Client: The target is a PadR N-terminal domain-containing transcription regulator protein from unclassified Thermoplasmatales.

Target sequence: MRNMEPGERKLNRGIIFFIILIMAKDGPIYGSQVANKIYEKTDGTWKPSPGSIYPALKHLEHRGFIQKYDEDGKVMYSLTKKGSVFTSKITERHSERMHMFRMMGRLWTEMMSPDEMTKFIISSTKNVTSYLNENLEKIKASMETPKEYEVFLMSCEIELEKALKLVRNERKELVEI

Starting minibinder: SEAERKARLLKAGIRVLQAEAAVDRQIMSIIDNGVTDESLAELDRLYDNFEAALNEFERELDA

Computed backbone of the complex, before any changes:
């Protein structure tokens, strides 16, 4: 098990704030739970120290995002009303950032040469298979229900079938000449 | 013209990046200074502006 080796920096502190708020949206939390969740979510590559976690909890409490209470001898934290409103705003609008990344990718393809575009499409197609093969078990484990996983698989299948149909139609036109 | 189209695409993309940066600055300001009704309302306006910039950018890409 390995904690992050570089000293605490403003970027790492910001990430810890967001993770605390997101976890607290799902219910009350405590300090070691935050570190363990980060370790779990990063497949064991990062476990923030108590020296990072507890100052972040204190800061968020001081600024009115979370409130502490005692439960069974543990110091627990829950979102305040305003903390909950804030966290909901940033998590509900996460799709805008994903939309932005997709649109920037489209802009990038507008700027590619034909040769670069060919290589990009082939590489991207190969990567889809690799990402699925490497991550399906983790994705399945992250889902709360088998139905959620089935919906994910159906969504992937639909998009892959669209792409395959496009490629096959183009190949068919070339062969039928 | 295609040059005019690409100029519009770049301008729209820059506006998206600027709008996203403004959202991030407001989020960090709220975290640093505390959450208030006024700061949450400003965050809403900035997110709405970001969404509007994204929709315009998408329209230019689709054109």
């Amino acid at each position: 098990m390995r904690n992050m080796e570089p000293g605490e920096r403003k970027l790492n502190r910001g990430i810890i704030f967001f993770i605390i708020l997101i976890m607290a949206k799902d219910g009350p939390i405590y300090g070691s739970q935050v570190a363990n969740k980060i370790y779990e979510k990063t497949d064991g590559t990062w476990k923030p120290s108590p020296g990072s976690i507890y100052p972040a909890l204190k800061h968020l409490e001081h600024r009115g995002f979370i409130q502490k209470y005692d439960e069974d001898g543990k110091v627990m934290y829950s979102l305040t009303k305003k903390g909950s409103v804030f966290t909901s705003k940033i998590t509900e609008r996460h799709s805008e950032r994903m939309h932005m990344f997709r649109m920037m990718g489209r802009l990038w393809t507008e700027m590619m040469s034909p040769d670069e575009m060919t290589k990009f499409i082939i590489s991207s197609t190969k990567n889809v298979t690799s990402y699925l093969n490497e991550n399906l078990e983790k994705i399945k484990a992250s889902m709360e229900t088998p139905k959620e996983y089935e919906v994910f698989l159906m969504s992937c299948e639909i998009e892959l079938e669209k792409a395959l149909k496009l490629v096959r139609n183009e190949r068919k036109e070339l062969v039928e000449i | 013209s295609e040059a005019e189209r690409k100029a519009r695409l770049l301008k729209a993309g820059i506006r998206v990046l600027q709008a996203e940066a403004a959202v991030d600055r407001q989020i960090m300001s709220i975290i640093d200074n505390g959450v208030t009704d006024e700061s949450l309302a400003e965050l809403d306006r900035l997110y709405d502006n970001f969404e509007a910039a994204l929709n315009e950018f998408e329209r230019e890409l689709d054109a």

Consultant: None of these binders has been made or tested, so every structure and outcome is a prediction.

Client: Does V16W, in the binder's first helix, help or hurt?

Consultant: It is predicted to hurt. V16 rests against target M100 and M104, and tryptophan adds M103. But binder F57 loses target M104, and binder E51 and L54 also give up contacts, so the large ring may crowd its neighbours. The starting design remains the running best.

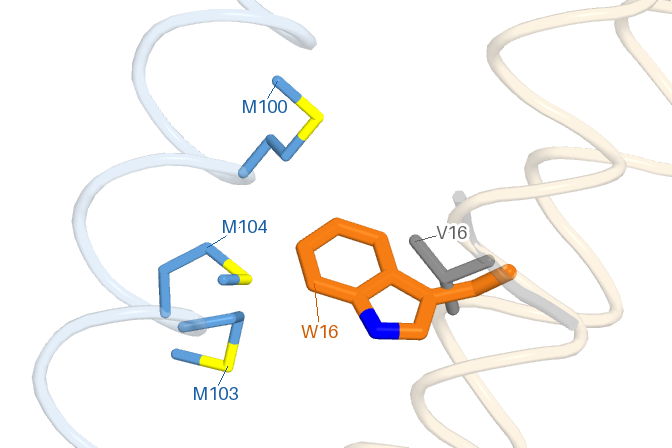
V16W beside target M100, M103 and M104, with the old side chain gray, the new one orange and target residues blue. The close-ups each come from a single predicted structure, whose polar contacts are dashed; only those that persist from model to model count as bonds in the text.

Client: Give me a call on D44Y, in the second helix: keep, cut, or indifferent?

Consultant: Cut; predicted binding worsens sharply. D44 lies against target K89 and forms a salt bridge with it, which a neutral tyrosine cannot do. The variant has no reliable placement on the target, so blaming the lost charge or the added bulk is inference.

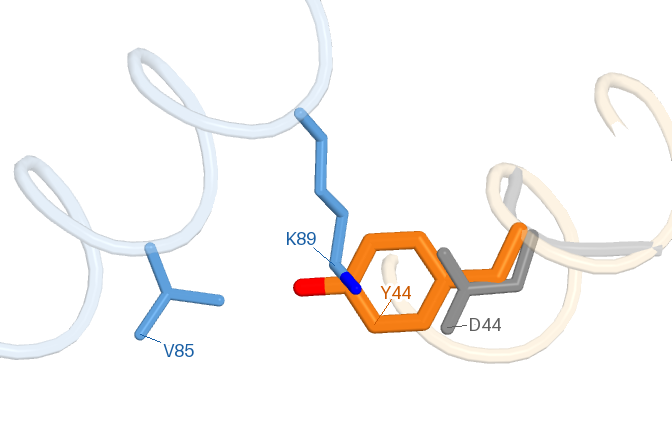
D44Y laid onto the earlier design's pose, with target V85 and K89.

Client: Does the variant with L54H and F57V, both in the second helix, hold on to the target more tightly?

Consultant: Seemingly not; its modelled grip loosens, so neither stays. L54 meets target E96, H99 and M100, while histidine meets H99 and M103. F57 spans target M103, M104 and L107, while valine reaches only M103. Binder E58 also loses its hydrogen bond to target H99. Poorer hydrophobic cover is plausible, but I can't separate the two mutations.

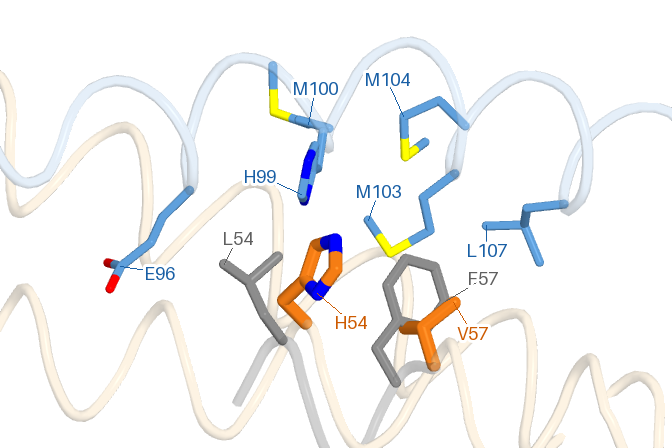
L54H and F57V with target E96, H99, M100, M103, M104 and L107.

Client: Summarise the binding consequence of L9Y, early in the first helix.

Consultant: Reduced binding is predicted, so it is dropped. L9 leans on target E110, and tyrosine keeps that contact and adds a hydrogen bond to it. The contacts don't explain the decline, though a hydrogen bond that competes with water often gains little.

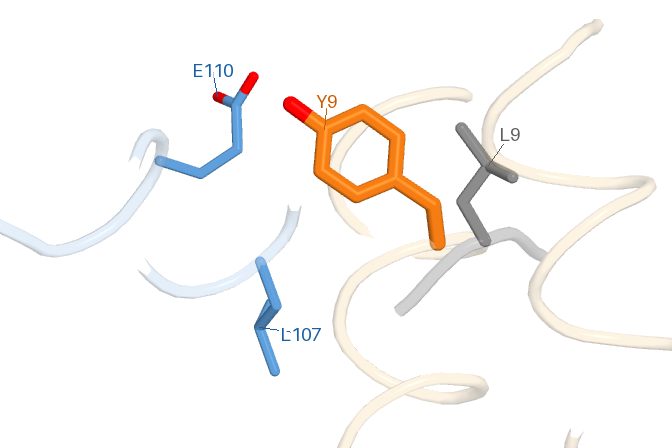
L9Y near target L107 and E110.

Client: Do G34S, in the loop between the helices, and F50I, in the second helix, together help or hurt?

Consultant: They are predicted to hurt badly, and both go. G34 only grazes target R63 and F65, whereas F50 lies against target E96, R97 and M100. The variant's position on the target is too uncertain to read new contacts. Serine might restrict the turn, or isoleucine might fill the ring's space poorly.

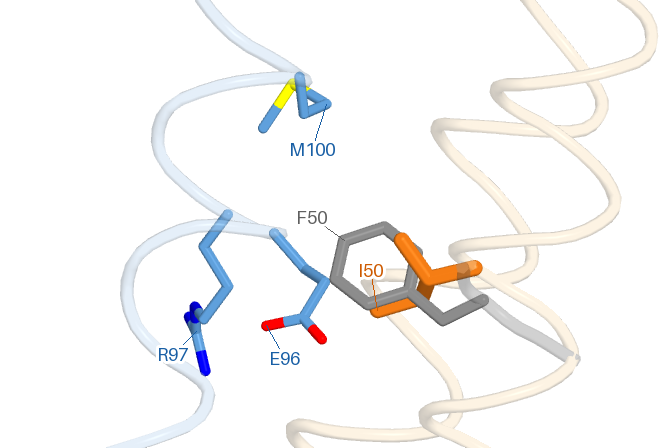
F50I with target E96, R97 and M100.

Client: What is your call on F50L alone: keep, cut, or indifferent?

Consultant: Cut; computed binding worsens. Leucine makes no lasting contact where the ring met target E96, R97 and M100. Other contacts shift, and binder E51 loses its salt bridge to target R93. Being hydrophobic is apparently not enough at this position.

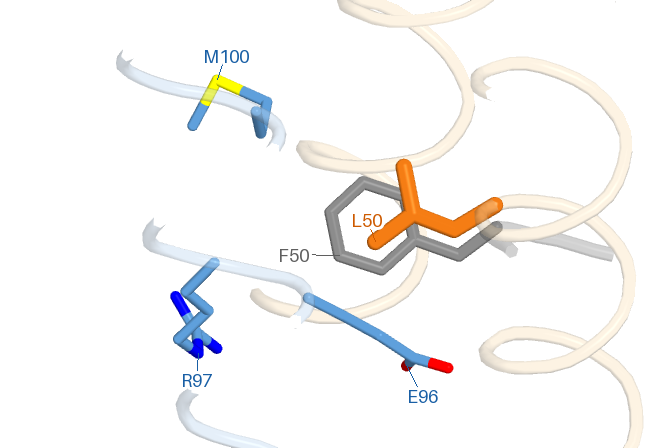
F50L with target E96, R97 and M100.

Client: Does the F50M variant hold on more tightly?

Consultant: Seemingly not; its predicted grip loosens greatly, and no dependable bound arrangement emerges. Methionine is long but flexible. Taken with the leucine result, this suggests that phenylalanine's broad, rigid face is what suits the surface at target E96, R97 and M100. F50 stays.

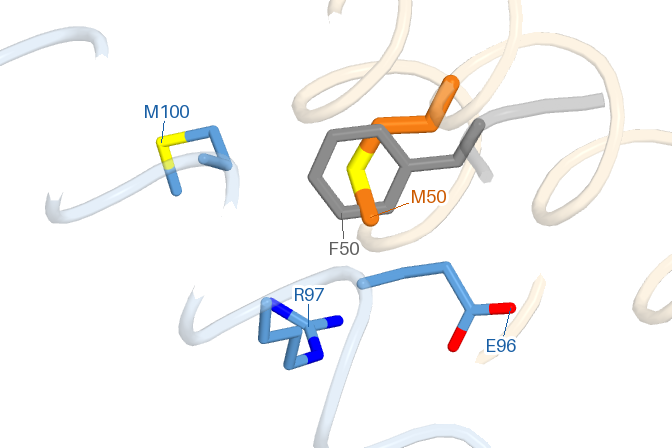
F50M with target E96, R97 and M100.

Client: Summarise the consequence of N33E, at the end of the first helix.

Consultant: Essentially unaltered binding is predicted. Asparagine only brushes target R63, and glutamate does the same. The opposite charges form no salt bridge, probably because this position is too peripheral. The starting design is still the running best.

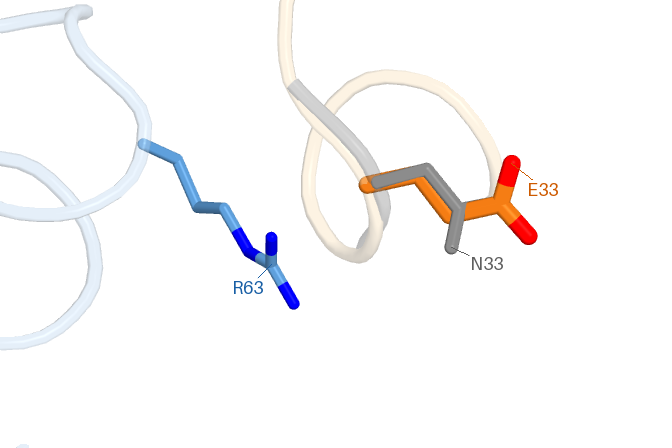
N33E near target R63.

Client: Does Y47R, in the second helix, help or hurt?

Consultant: It is predicted to help, and becomes the running best. Y47 lies against target R93, with a backbone hydrogen bond. Arginine instead forms salt bridges with target E92 and E96, despite the like charge of target K89 nearby. Target R93 also changes partners, leaving binder D48 and E51 for binder E20 and V23. The gain could come from the new bridges or from that rearrangement.

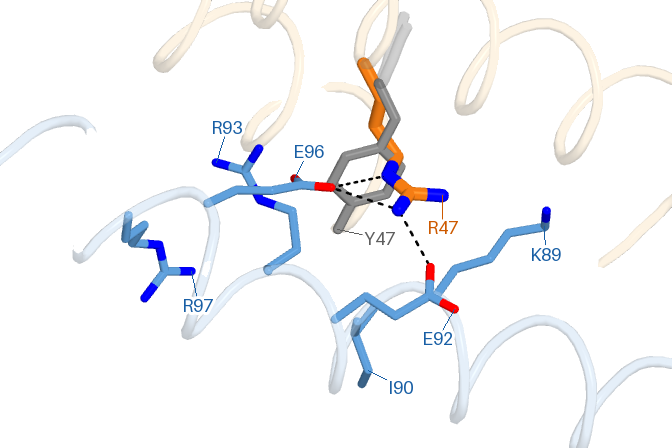
Y47R among target K89, I90, E92, R93, E96 and R97.

Client: Give me a call on L9A with L17H, both in the first helix.

Consultant: Cut; modelled binding worsens. L9 touches target E110, while alanine just skims target L107. L17 sits against target M104, which histidine hardly reaches, and binder K6 loses target M111. Both mutations remove hydrophobic surface, so this design alone can't show which matters.

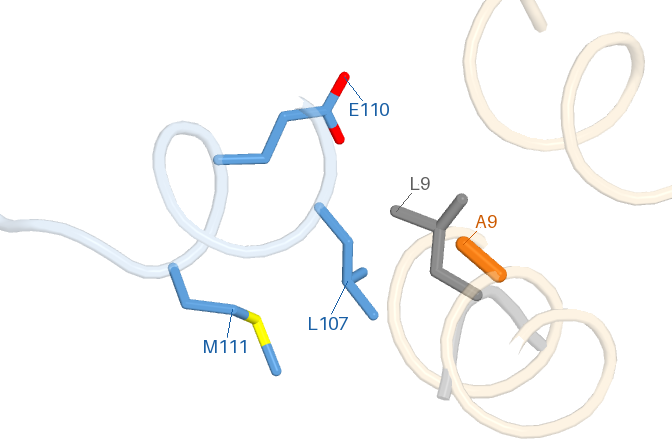
L9A near target L107, E110 and M111.

Client: Does the E51K variant, in the second helix, hold on more tightly?

Consultant: Seemingly yes, by prediction, and it becomes the running best, with R47 retained. Since Y47R, binder E51 has had no stable partner on the target. Lysine lies along target E96 and forms a salt bridge with it. Reversing the charge appears to turn an idle residue into a match for this acidic spot.

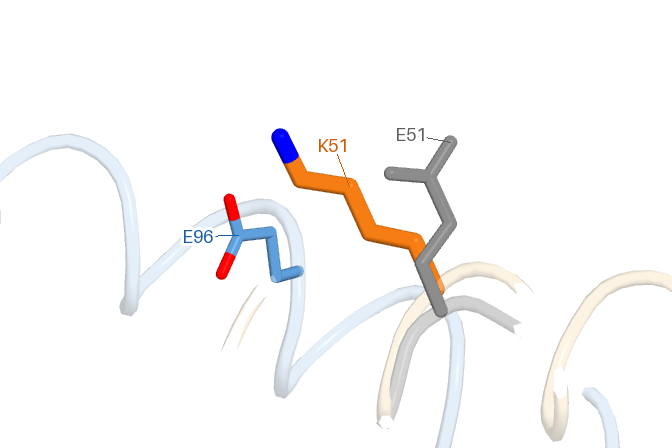
E51K beside target E96.

Client: Summarise the consequence of L10V, in the first helix.

Consultant: Predicted binding is about the same, so L10 stays. In the running best it contacts target L107 and M111. The shorter valine only grazes M111, and binder L9 loses that methionine too. These contacts near the end of the interface seem to contribute little.

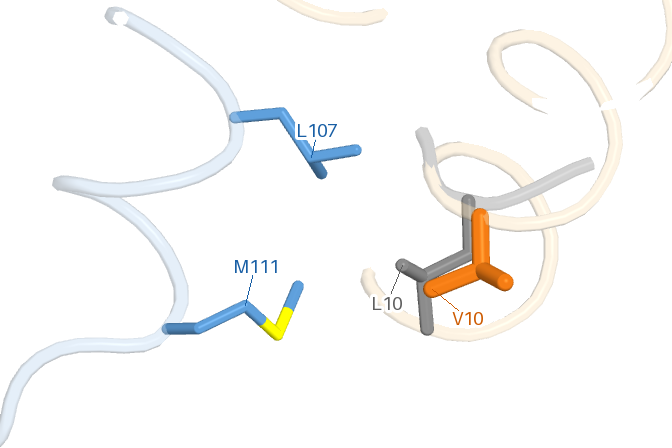
L10V near target L107 and M111.

Client: Does L9S help or hurt?

Consultant: Neither, in the predictions, so it isn't adopted. L9 now meets target E110 and M111, whereas serine only brushes target L107 and E110, and binder L10 loses its contacts as well. A small residue is tolerated here although tyrosine was not. That hints that L17H caused the earlier pair's decline, though it was never tried alone.

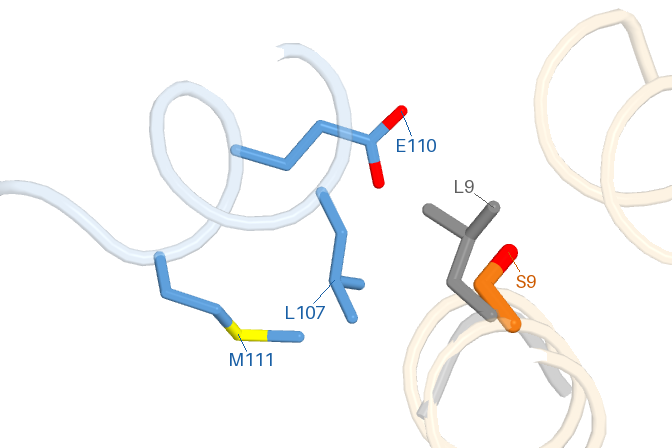
L9S near target L107, E110 and M111.

Client: Keep, cut, or indifferent on R47D?

Consultant: Indifferent; computed binding is flat, and R47 stays. Aspartate gives up arginine's bridges to target E92 and E96 and sits near the like charge of E96, but it forms a bridge to target R93. This mixed patch seems to accept either charge, so the benefit of Y47R need not depend on a positive one.

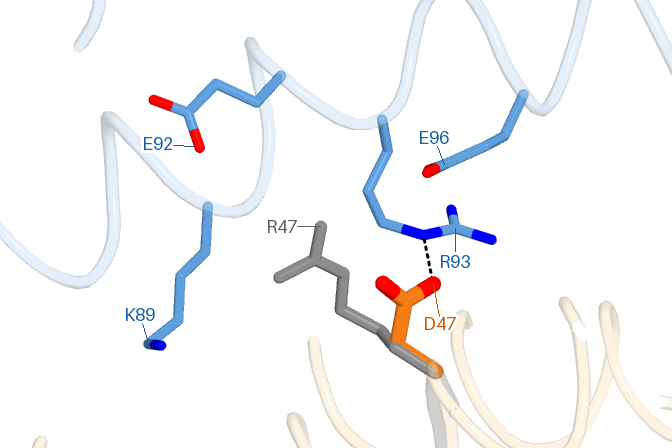
R47D among target K89, E92, R93 and E96.

Client: Does R47D combined with E20D, in the first helix, hold on more tightly?

Consultant: Seemingly not; its predicted grip stays similar, and neither is carried forward. D20 retains glutamate's bridges to target R93 and R97 and its contact with target M100, adding a backbone hydrogen bond to R93. D47 loses arginine's bridges and this time forms none, while still near target E96. A bridge from position 47 may therefore be dispensable, unless D20 compensates.

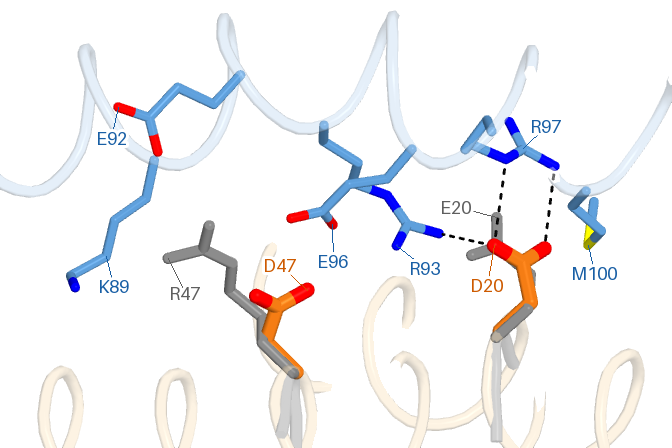
E20D and R47D with target K89, E92, R93, E96, R97 and M100.

Client: Summarise the consequence of M28Q, late in the first helix.

Consultant: Binding is predicted to be largely unaltered, so M28 stays. Methionine rests on target F18, while the more polar glutamine finds no consistent partner. Binder I27 and I31 lose F18 too, which suggests this ring is not a decisive part of the site.

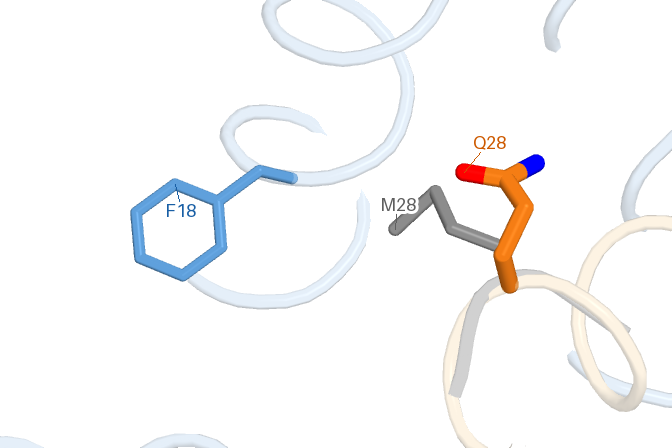
M28Q beside target F18.

Client: Do D24E in the first helix and F57L in the second help or hurt?

Consultant: Together they are predicted to help, giving a new running best. D24 bridges to target R93, and the longer glutamate reaches both R93 and R97. Leucine keeps target M103 but gives up phenylalanine's contacts with M104 and L107. The added bridge is a plausible cause, but neither mutation appears alone, so the credit belongs to the pair.

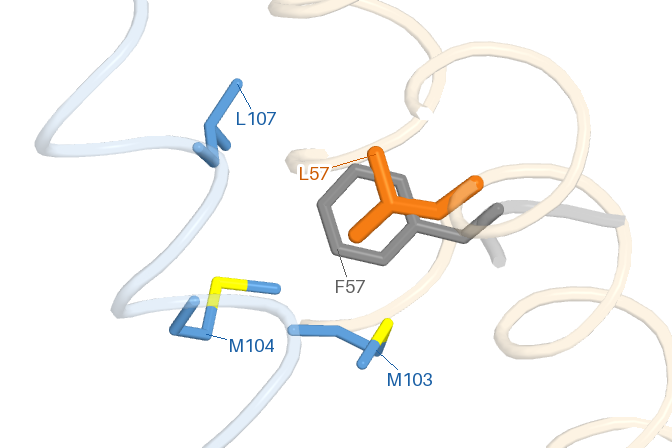
F57L near target M103, M104 and L107.

Client: Give me a call on E20D alone, on that running best.

Consultant: Indifferent; modelled binding is flat, and E20 stays. Here glutamate bridges to target R93 and touches target M100. Aspartate keeps both, adding a bridge to target R97 and a backbone hydrogen bond to R93, while binder R47 loses touch with R93. Binder E24 already engages R97, which may make another partner redundant.

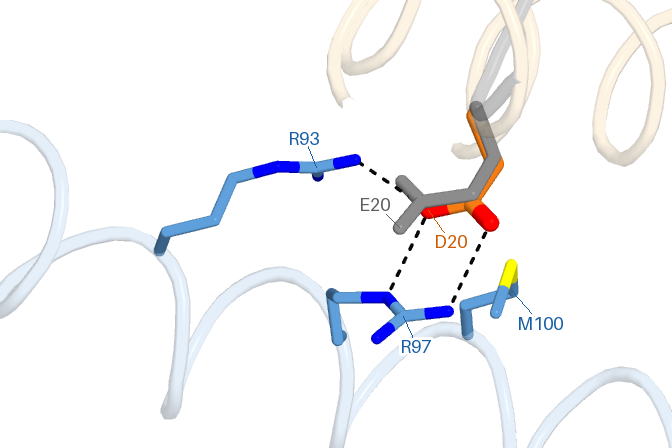
E20D with target R93, R97 and M100.

Client: Which design is best overall?

Consultant: The one carrying D24E, Y47R, E51K and F57L. It is predicted to bind far better than the start, with a confidently modelled interface.

Final sequence: SEAERKARLLKAGIRVLQAEAAVERQIMSIIDNGVTDESLAELDRLRDNFKAALNELERELDA

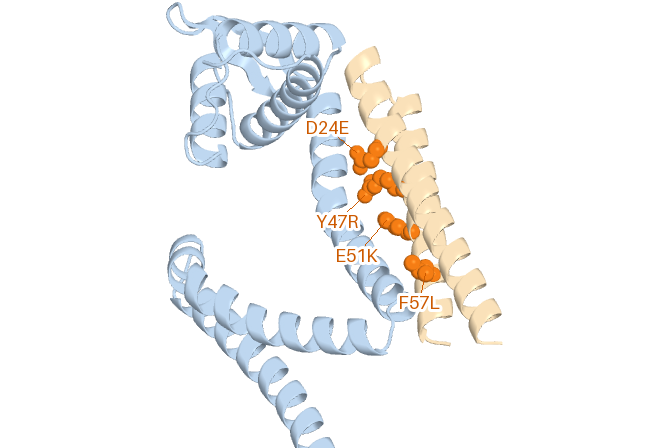
The whole final complex, with the target pale blue, the binder pale orange and side chains that differ from the start as orange spheres.

Client: What does this target want from a binder?

Consultant: The predictions favor hydrophobic contacts on either side of a carefully matched charged centre. On one side, binder I27, I30, I31, L40 and L43 gather around target F86, though none was varied. On the other, binder V16, L17, L54 and L57 cover target M100, M103 and M104. Phenylalanine at binder position 50, against target E96 and M100, is preferred to every replacement tried.

In the centre, they favor acids at binder positions 20 and 24 for target R93 and R97, aspartate at 44 for target K89, and lysine at 51 for target E96. Position 47 takes arginine or aspartate, while 10, 28 and 33 tolerate the changes tried.

They argue against tyrosine at 9 or 44, tryptophan at 16, and giving up the ring at 50. Histidine at 17 or 54 is also suspect, though each appears only alongside another mutation.